# Reshaping a nanobody against a thioredoxin-like protein

A tryptophan on a loop, just ahead of two closely spaced cysteines, was the landmark of this site. It belonged to our target, a thioredoxin-like fold domain-containing protein from Clostridium tyrobutyricum.

Here was the target: MSDNMKPVHMFVTSWCPYCKQALSWMKELRTEDPKYTDVDIKIIDEERQPEIAKKYDYYYVPTYFVGDTKIHEGVPTKEIVKKVFDDSLK

And here was the starting nanobody, 118 residues long: QVQLVESGGGLVQAGGSLRLSCAASGSISIIDFTGWYRQAPGKQRDFLAVIFRSGDILYADSVKGRFTISRDNAKNTAYLQMNSLKVEDTAVYYCAAHDVRRSPKPYWGQGTQVTVSS

Folding the sequences together gives this model.
Amino acid sequence: MSDNMKPVHMFVTSWCPYCKQALSWMKELRTEDPKYTDVDIKIIDEERQPEIAKKYDYYYVPTYFVGDTKIHEGVPTKEIVKKVFDDSLK
Amino acid sequence: QVQLVESGGGLVQAGGSLRLSCAASGSISIIDFTGWYRQAPGKQRDFLAVIFRSGDILYADSVKGRFTISRDNAKNTAYLQMNSLKVEDTAVYYCAAHDVRRSPKPYWGQGTQVTVSS
């Protein structure tokens, strides 16, 4: 089952309220549908881990990658966060 | 010309309450988000609460149930009601607001000191 799961990276900053909102939606979605607890989302604070962040092509936070594919950059929605979970499980 | 001004800080006894205000002056609107943060000596600035254009609200777990954010769009002002204050709530409290028409980055206030004594 998990051998088809693509890794997910989420890029954030510590002060960003849009990042906080996205994190809150991740928690809500996992509560609403337990299959999303199987999706490991690696959260990278670009200020604390610049070596990792510089390997990815983005400007605005939050940004989600599923594998090497950028799913979203900038102001998030709950539907976008759900799409990230769904894409990782495909 | 464009400023966020916090007020309502001060000295309060543990268990007490304070209400902070964040008034936007000039032509900015506190529309995209308005949030509250705090910084204790020697610590990084911590997120506390935010209210978004949609009206959605988010709290940090450490203050959920004790703090309440609200907004009065007619007065271009946001508020933070702080109840059941603890000594560890002692910090400088900052508001931030985003107006995408003005800047891609949020505006920050200068801060207001809150001191909670036991």
């Amino acid at each position: 089952m998990s051998d088809n799961m693509k890794p997910v990276h989420m890029f954030v900053t510590s002060w960003c309220p849009y990042c906080k909102q996205a994190l809150s939606w991740m928690k809500e979605l996992r509560t609403e549908d337990p299959k999303y607890t199987d999706v490991d989302i690696k959260i990278i604070d670009e200020e604390r881990q610049p070596e990792i962040a510089k390997k990815y092509d983005y400007y605005y936070v939050p940004t989600y990658f599923v594998g090497d594919t950028k799913i979203h950059e900038g102001v998030p929605t709950k539907e976008i966060v759900k799409k990230v979970f769904d894409d990782s499980l495909k | 010309q464009v400023q966020l001004v916090e007020s309502g800080g001060g000295l309060v006894q543990a268990g007490g309450s304070l209400r902070l205000s964040c008034a936007a002056s000039g032509s900015i609107s506190i529309i995209d988000f308005t949030g509250w943060y705090r910084q204790a000596p020697g610590k990084q600035r911590d997120f506390l609460a935010v209210i978004f254009r949609s009206g959605d609200i988010l709290y940090a777990d450490s203050v959920k149930g004790r703090f309440t954010i609200s907004r009065d769009n007619a007065k271009n002002t946001a508020y933070l009601q702080m109840n059941s204050l603890k000594v560890e709530d002692t910090a400088v409290y900052y508001c931030a607001a985003h107006d995408v028409r003005r800047s891609p980055k949020p505006y920050w206030g200068q801060g207001t000191q809150v001191t909670v004594s036991s």

Every structure and binding effect you will meet was computed rather than measured. Numbering ran sequentially along each chain, not by an antibody scheme. The starting nanobody, our first lead, could not be placed reliably on the target.

## Step 1: P104N

We began in CDR3 with P104N, which left predicted binding about the same. Where the proline had no dependable placement, the asparagine lay against target Y59 and Y60 and hydrogen-bonded to the Y59 backbone. Those plausible contacts brought no clear gain, and the mutation was not kept.

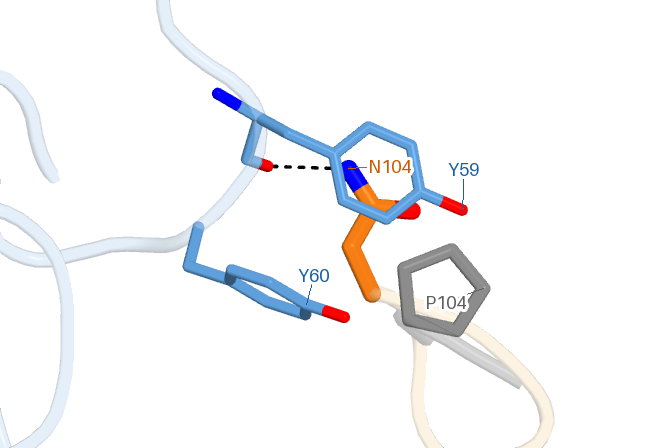
P104N near target Y59 and Y60, with the old binder overlaid on the new pose, the old side chain gray, the new one orange and target residues blue. The close-ups each come from a single predicted structure, whose polar contacts are dashed; the text goes by what most predictions agree on, which may be fewer bonds.

## Step 2: L58W

In CDR2, L58W made little difference to predicted binding. The large indole ring rested on Q21 in a target helix, where the leucine had no defined partner, but the starting sequence remained the current lead.

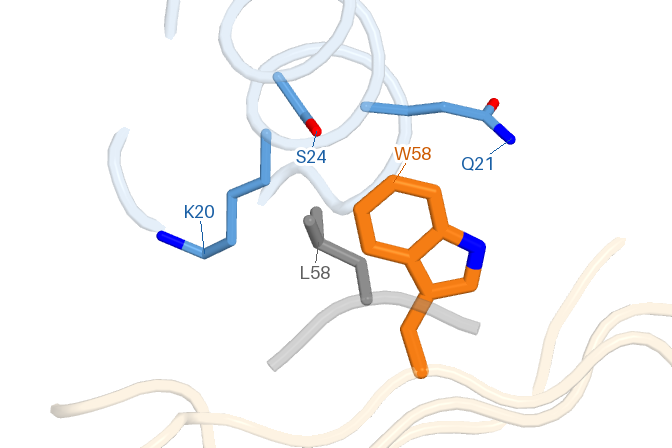
L58W beside target K20, Q21 and S24.

## Step 3: V50M

With V50M, also in CDR2, the nanobody was predicted to bind more weakly. Methionine is longer and more flexible than valine, but neither version docked convincingly, so contacts could not explain the loss.

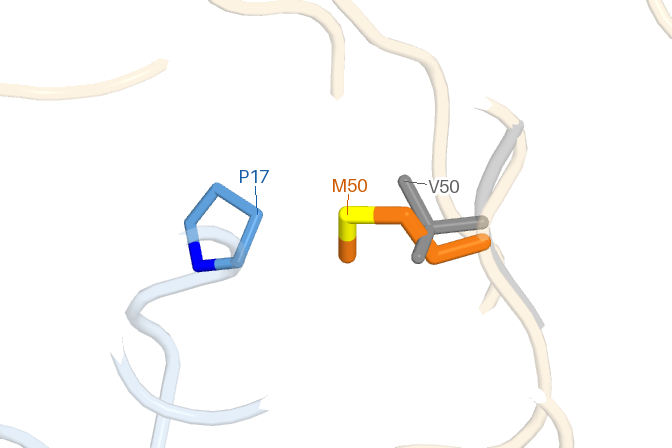
V50M beside target P17.

## Step 4: D56G

Predicted binding was essentially unchanged by D56G. The mutation removed a negative charge from CDR2 and allowed more backbone freedom, yet the nanobody's placement stayed uncertain.

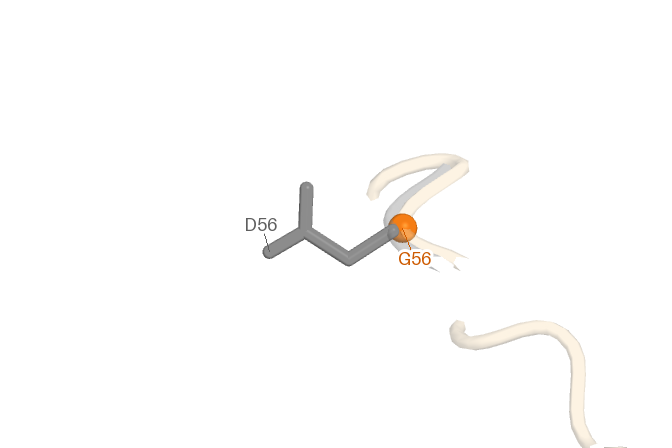
D56G, with the old binder overlaid on the new pose and no target residue near enough to draw.

## Step 5: V50I

The V50I variant was predicted to bind more weakly. There were no trustworthy contacts before or after, but with two larger side chains now disfavored, we might infer that this CDR2 position had little room.

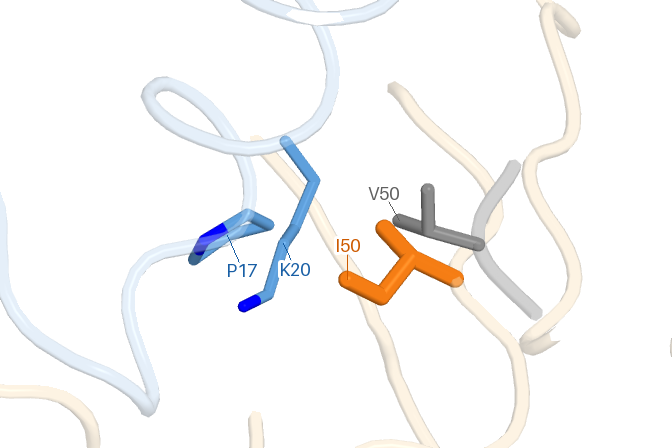
V50I beside target P17 and K20.

## Step 6: L58Y, H98Y and P106T

Together, L58Y in CDR2 and H98Y and P106T in CDR3 weakened predicted binding. Two phenol rings arrived and a rigid proline left. The complex remained ill-defined, and no single mutation could be blamed.

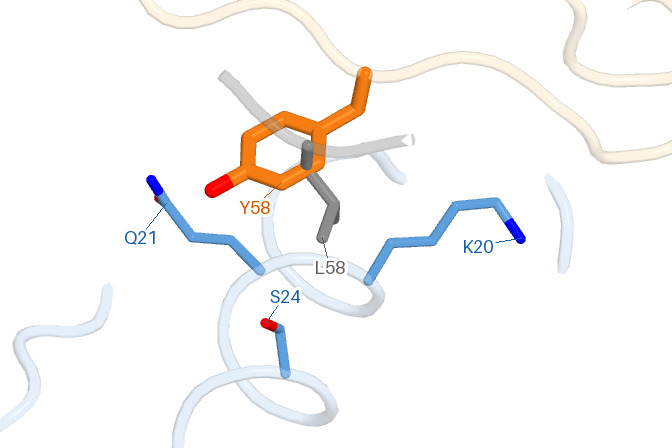
L58Y beside target K20, Q21 and S24.

## Step 7: L58F

L58F was predicted to bind about as well as the current lead. Exchanging an aliphatic side chain for an aromatic one in CDR2 did not settle how the proteins met, so leucine stayed.

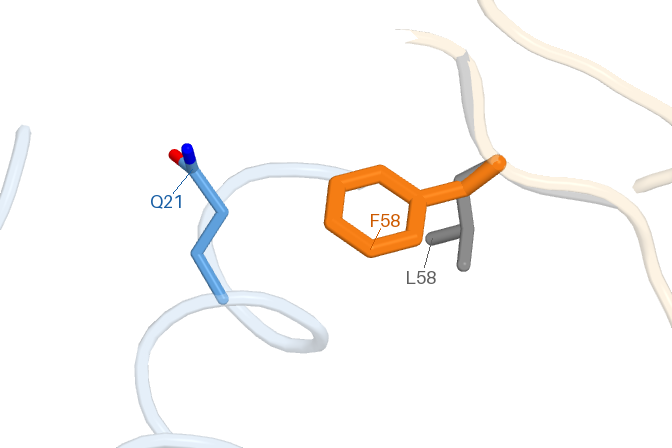
L58F near target Q21, with the old binder overlaid on the new pose.

## Step 8: L58I

Computed binding held level with L58I. The isoleucine gained a defined contact with target Q21, as tryptophan had, suggesting that touching this glutamine was not enough by itself.

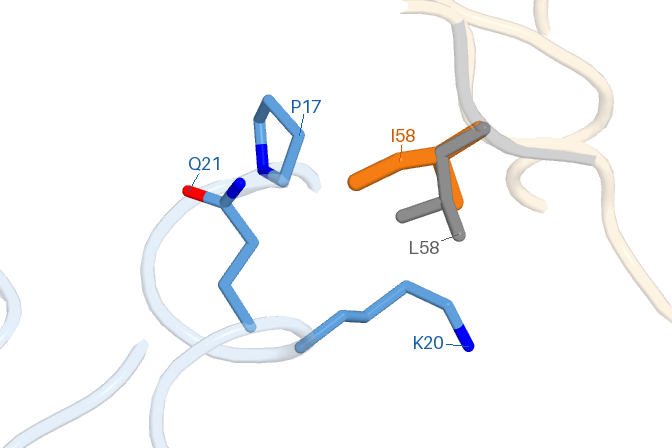
L58I near target P17, K20 and Q21, with the old binder overlaid on the new pose.

## Step 9: F33V, L58E and P106V

A design combining F33V, L58E and P106V, one in each CDR, was predicted to bind more weakly. It lost an aromatic ring and a proline and gained a charge. Without a credible complex on either side, the cause stayed open.

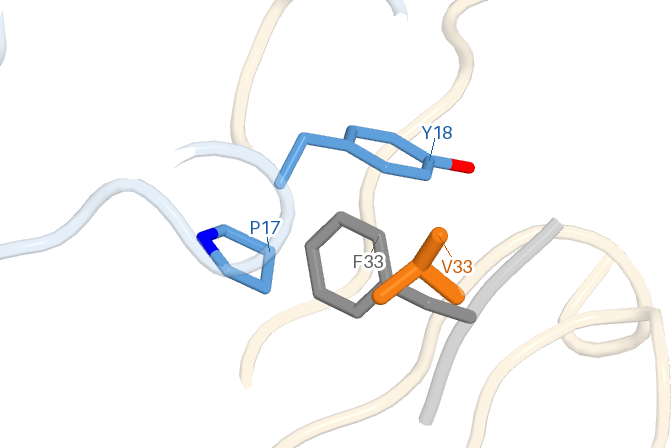
F33V beside target P17 and Y18.

## Step 10: P106F

On its own, P106F gave weaker predicted binding. Neither version offered reliable contacts, although proline restricts the backbone and may have helped shape CDR3. The starting sequence was still the current lead.

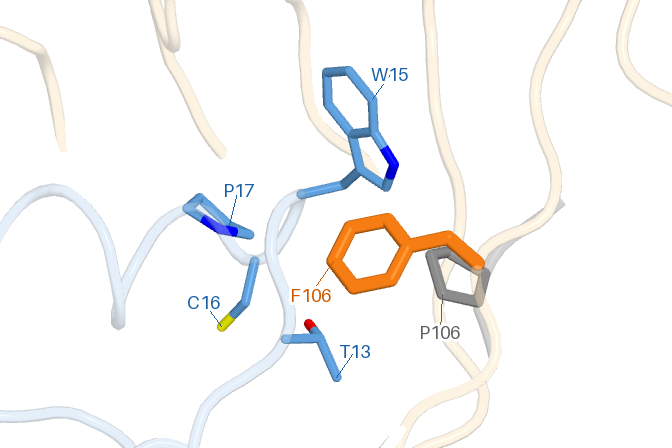
P106F near target T13, W15, C16 and P17, with the old binder overlaid on the new pose.

## Step 11: F33W

With F33W in CDR1, the nanobody was predicted to bind more tightly, and it became the current lead. The phenylalanine version had lacked a settled position, whereas the tryptophan nestled against target W15, P17 and Y18.

Consider that patch: two aromatic side chains and a proline ring, all good partners for a flat aromatic face. The broader indole probably spanned them better than a phenyl ring could.

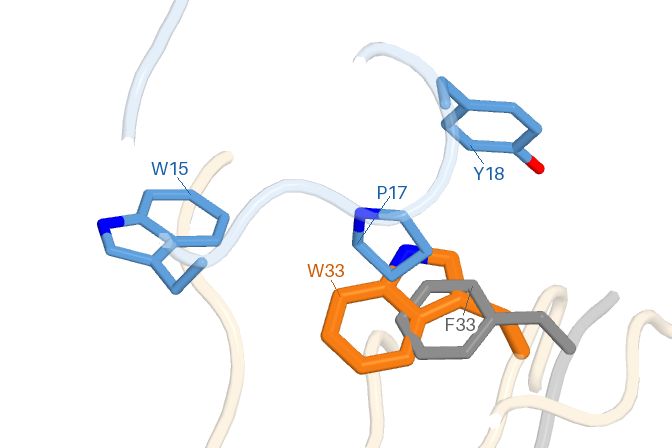
F33W beside target W15, P17 and Y18.

## Step 12: L58F, P104S and P106W

Adding L58F, P104S and P106W produced a design expected to bind more weakly. In CDR2, F58 kept leucine's contact with target K20 and added Q21 and S24. In CDR3, S104 lost proline's contact with target Y59, while W106 reached target P17 as well as W15.

Elsewhere, binder H98 gained a hydrogen bond to target Y18, but binder Q44 lost one to target R48, and binder W33 and W108 both came off target W15. Perhaps the bulky W106 displaced them, though its effect was not isolated. All three mutations were dropped.

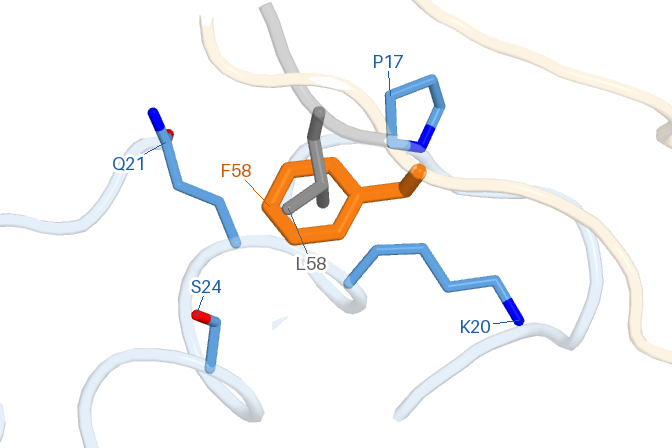
L58F beside target P17, K20, Q21 and S24.

## Step 13: V50I

Tried now alongside W33, V50I was again predicted to bind more weakly. Valine had touched target P17, and with isoleucine the complex could no longer be placed with confidence. One extra carbon may have been too much so close to that proline.

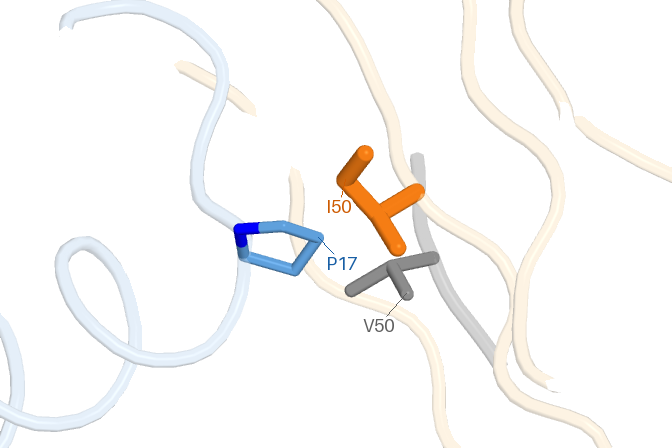
V50I beside target P17.

## Step 14: V50T, H98L and P104N

The combination of V50T, H98L and P104N was predicted to bind more tightly, and all three joined W33 in the current lead. In CDR2, threonine, close to valine in size, preserved the contact with target P17. In CDR3, position 98 had no consistent target partner before or after. N104 kept proline's contact with target Y59, hydrogen-bonded to its backbone and reached target Y60.

Nearby, binder V100 met target Y60 and binder K105 formed a salt bridge with target E46, while binder D32 lost a hydrogen bond to target Y18. CDR3 seemed better seated, but the credit belonged to the group: P104N alone had been neutral in the starting sequence.

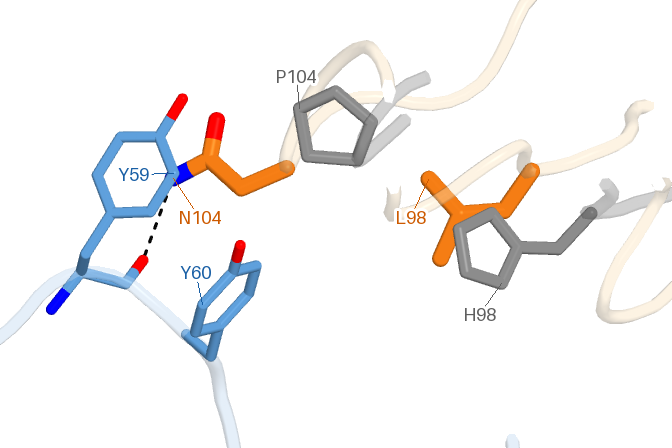
P104N and H98L with target Y59 and Y60.

## Step 15: V100M

Predicted binding tightened with V100M in CDR3, and the mutation was carried forward. Valine had touched only target Y60. Methionine kept that contact, extended to target V75 and made a hydrogen bond to Y60 through its own backbone. Its long, flexible, nonpolar side chain plausibly bridged the two target loops while letting the main chain settle.

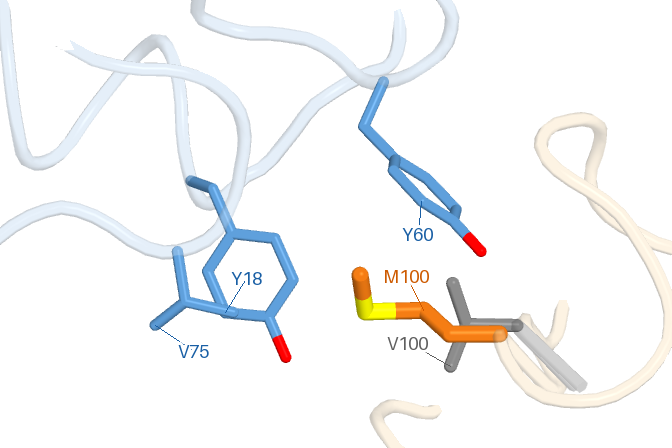
V100M beside target Y18, Y60 and V75.

## Step 16: T50V, F52M and L58E

Three CDR2 mutations, T50V, F52M and L58E, left the nanobody predicted to bind far more weakly. V50 still touched target P17, and M52 retained phenylalanine's partners, target P17, Y18 and Q21. E58 traded leucine's packing against target P17 and K20 for contact and a hydrogen bond with Q21.

Losing an aromatic face and replacing nonpolar packing with a carboxylate could both have been costly, but this step could not separate them. None was kept.

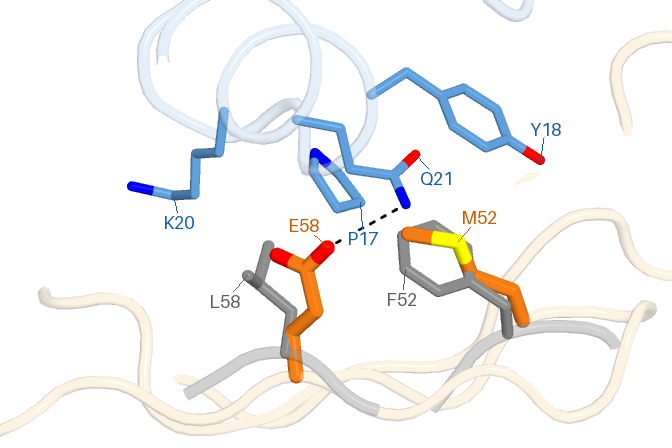
F52M and L58E with target P17, Y18, K20 and Q21.

## Step 17: F52L

F52L alone was predicted to bind more weakly. The phenylalanine in CDR2 had covered target P17, Y18 and Q21, whereas leucine reached only Y18. Binder D32 gained a backbone hydrogen bond to target Y18, and binder L58 shifted from target K20 to Q21. Apparently neither made up for the ring's fit along the helix.

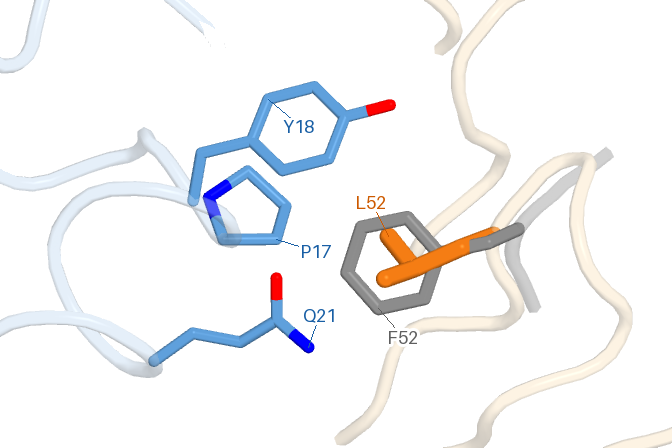
F52L beside target P17, Y18 and Q21.

## Step 18: P106L

With P106L in CDR3, the design was predicted to bind much more weakly. Proline had rested against target W15, and leucine left no reliable docking arrangement. Since both are nonpolar, proline's compact ring or backbone restraint was probably what mattered.

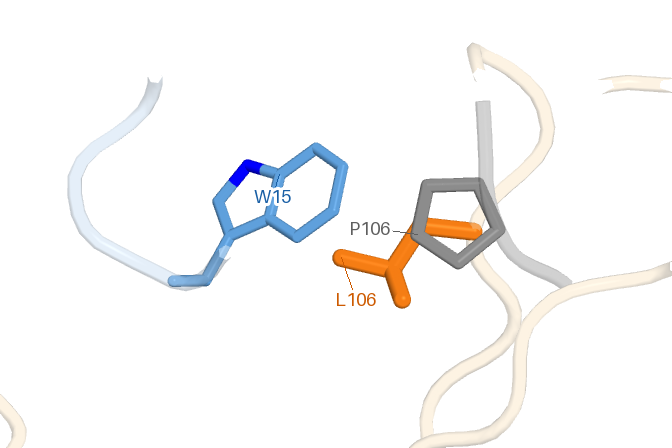
P106L beside target W15.

## F33W, V50T, H98L, V100M and P104N together

The best design overall carried these five mutations. It was predicted to bind far more tightly than the start, with a confidently modelled interface.

Its sequence was: QVQLVESGGGLVQAGGSLRLSCAASGSISIIDWTGWYRQAPGKQRDFLATIFRSGDILYADSVKGRFTISRDNAKNTAYLQMNSLKVEDTAVYYCAALDMRRSNKPYWGQGTQVTVSS

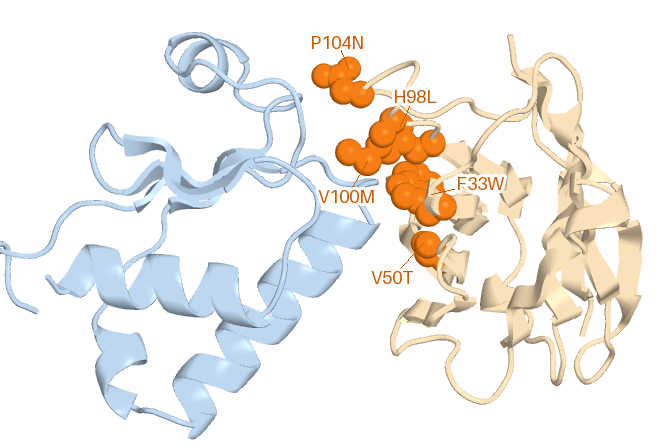
The whole final complex, with the target pale blue, the binder pale orange and side chains that differ from the start as orange spheres.

So what did this target want? Around its W15, P17 and Y18, the predictions favored rings on the binder: tryptophan at 33, phenylalanine at 52 and proline at 106. The framework joined in, with Y37 and W108 against target W15, Y37 also hydrogen-bonding to that residue's backbone, and F47 against target K20. Beside target P17, they favored a small side chain at binder position 50. Leucine remained at 58, where other nonpolar residues had been neutral in the starting design.

Along the target's loops, the predictions favored a long nonpolar methionine at binder position 100, reaching target Y60 and V75. Polar contacts accompanied it, from binder N104 to the target Y59 backbone and from binder K105 to target E46.

They argued against enlarging binder position 50, removing the ring at 52 or replacing P106. Glutamate at 58 was also suspect, though it was only tried in combination.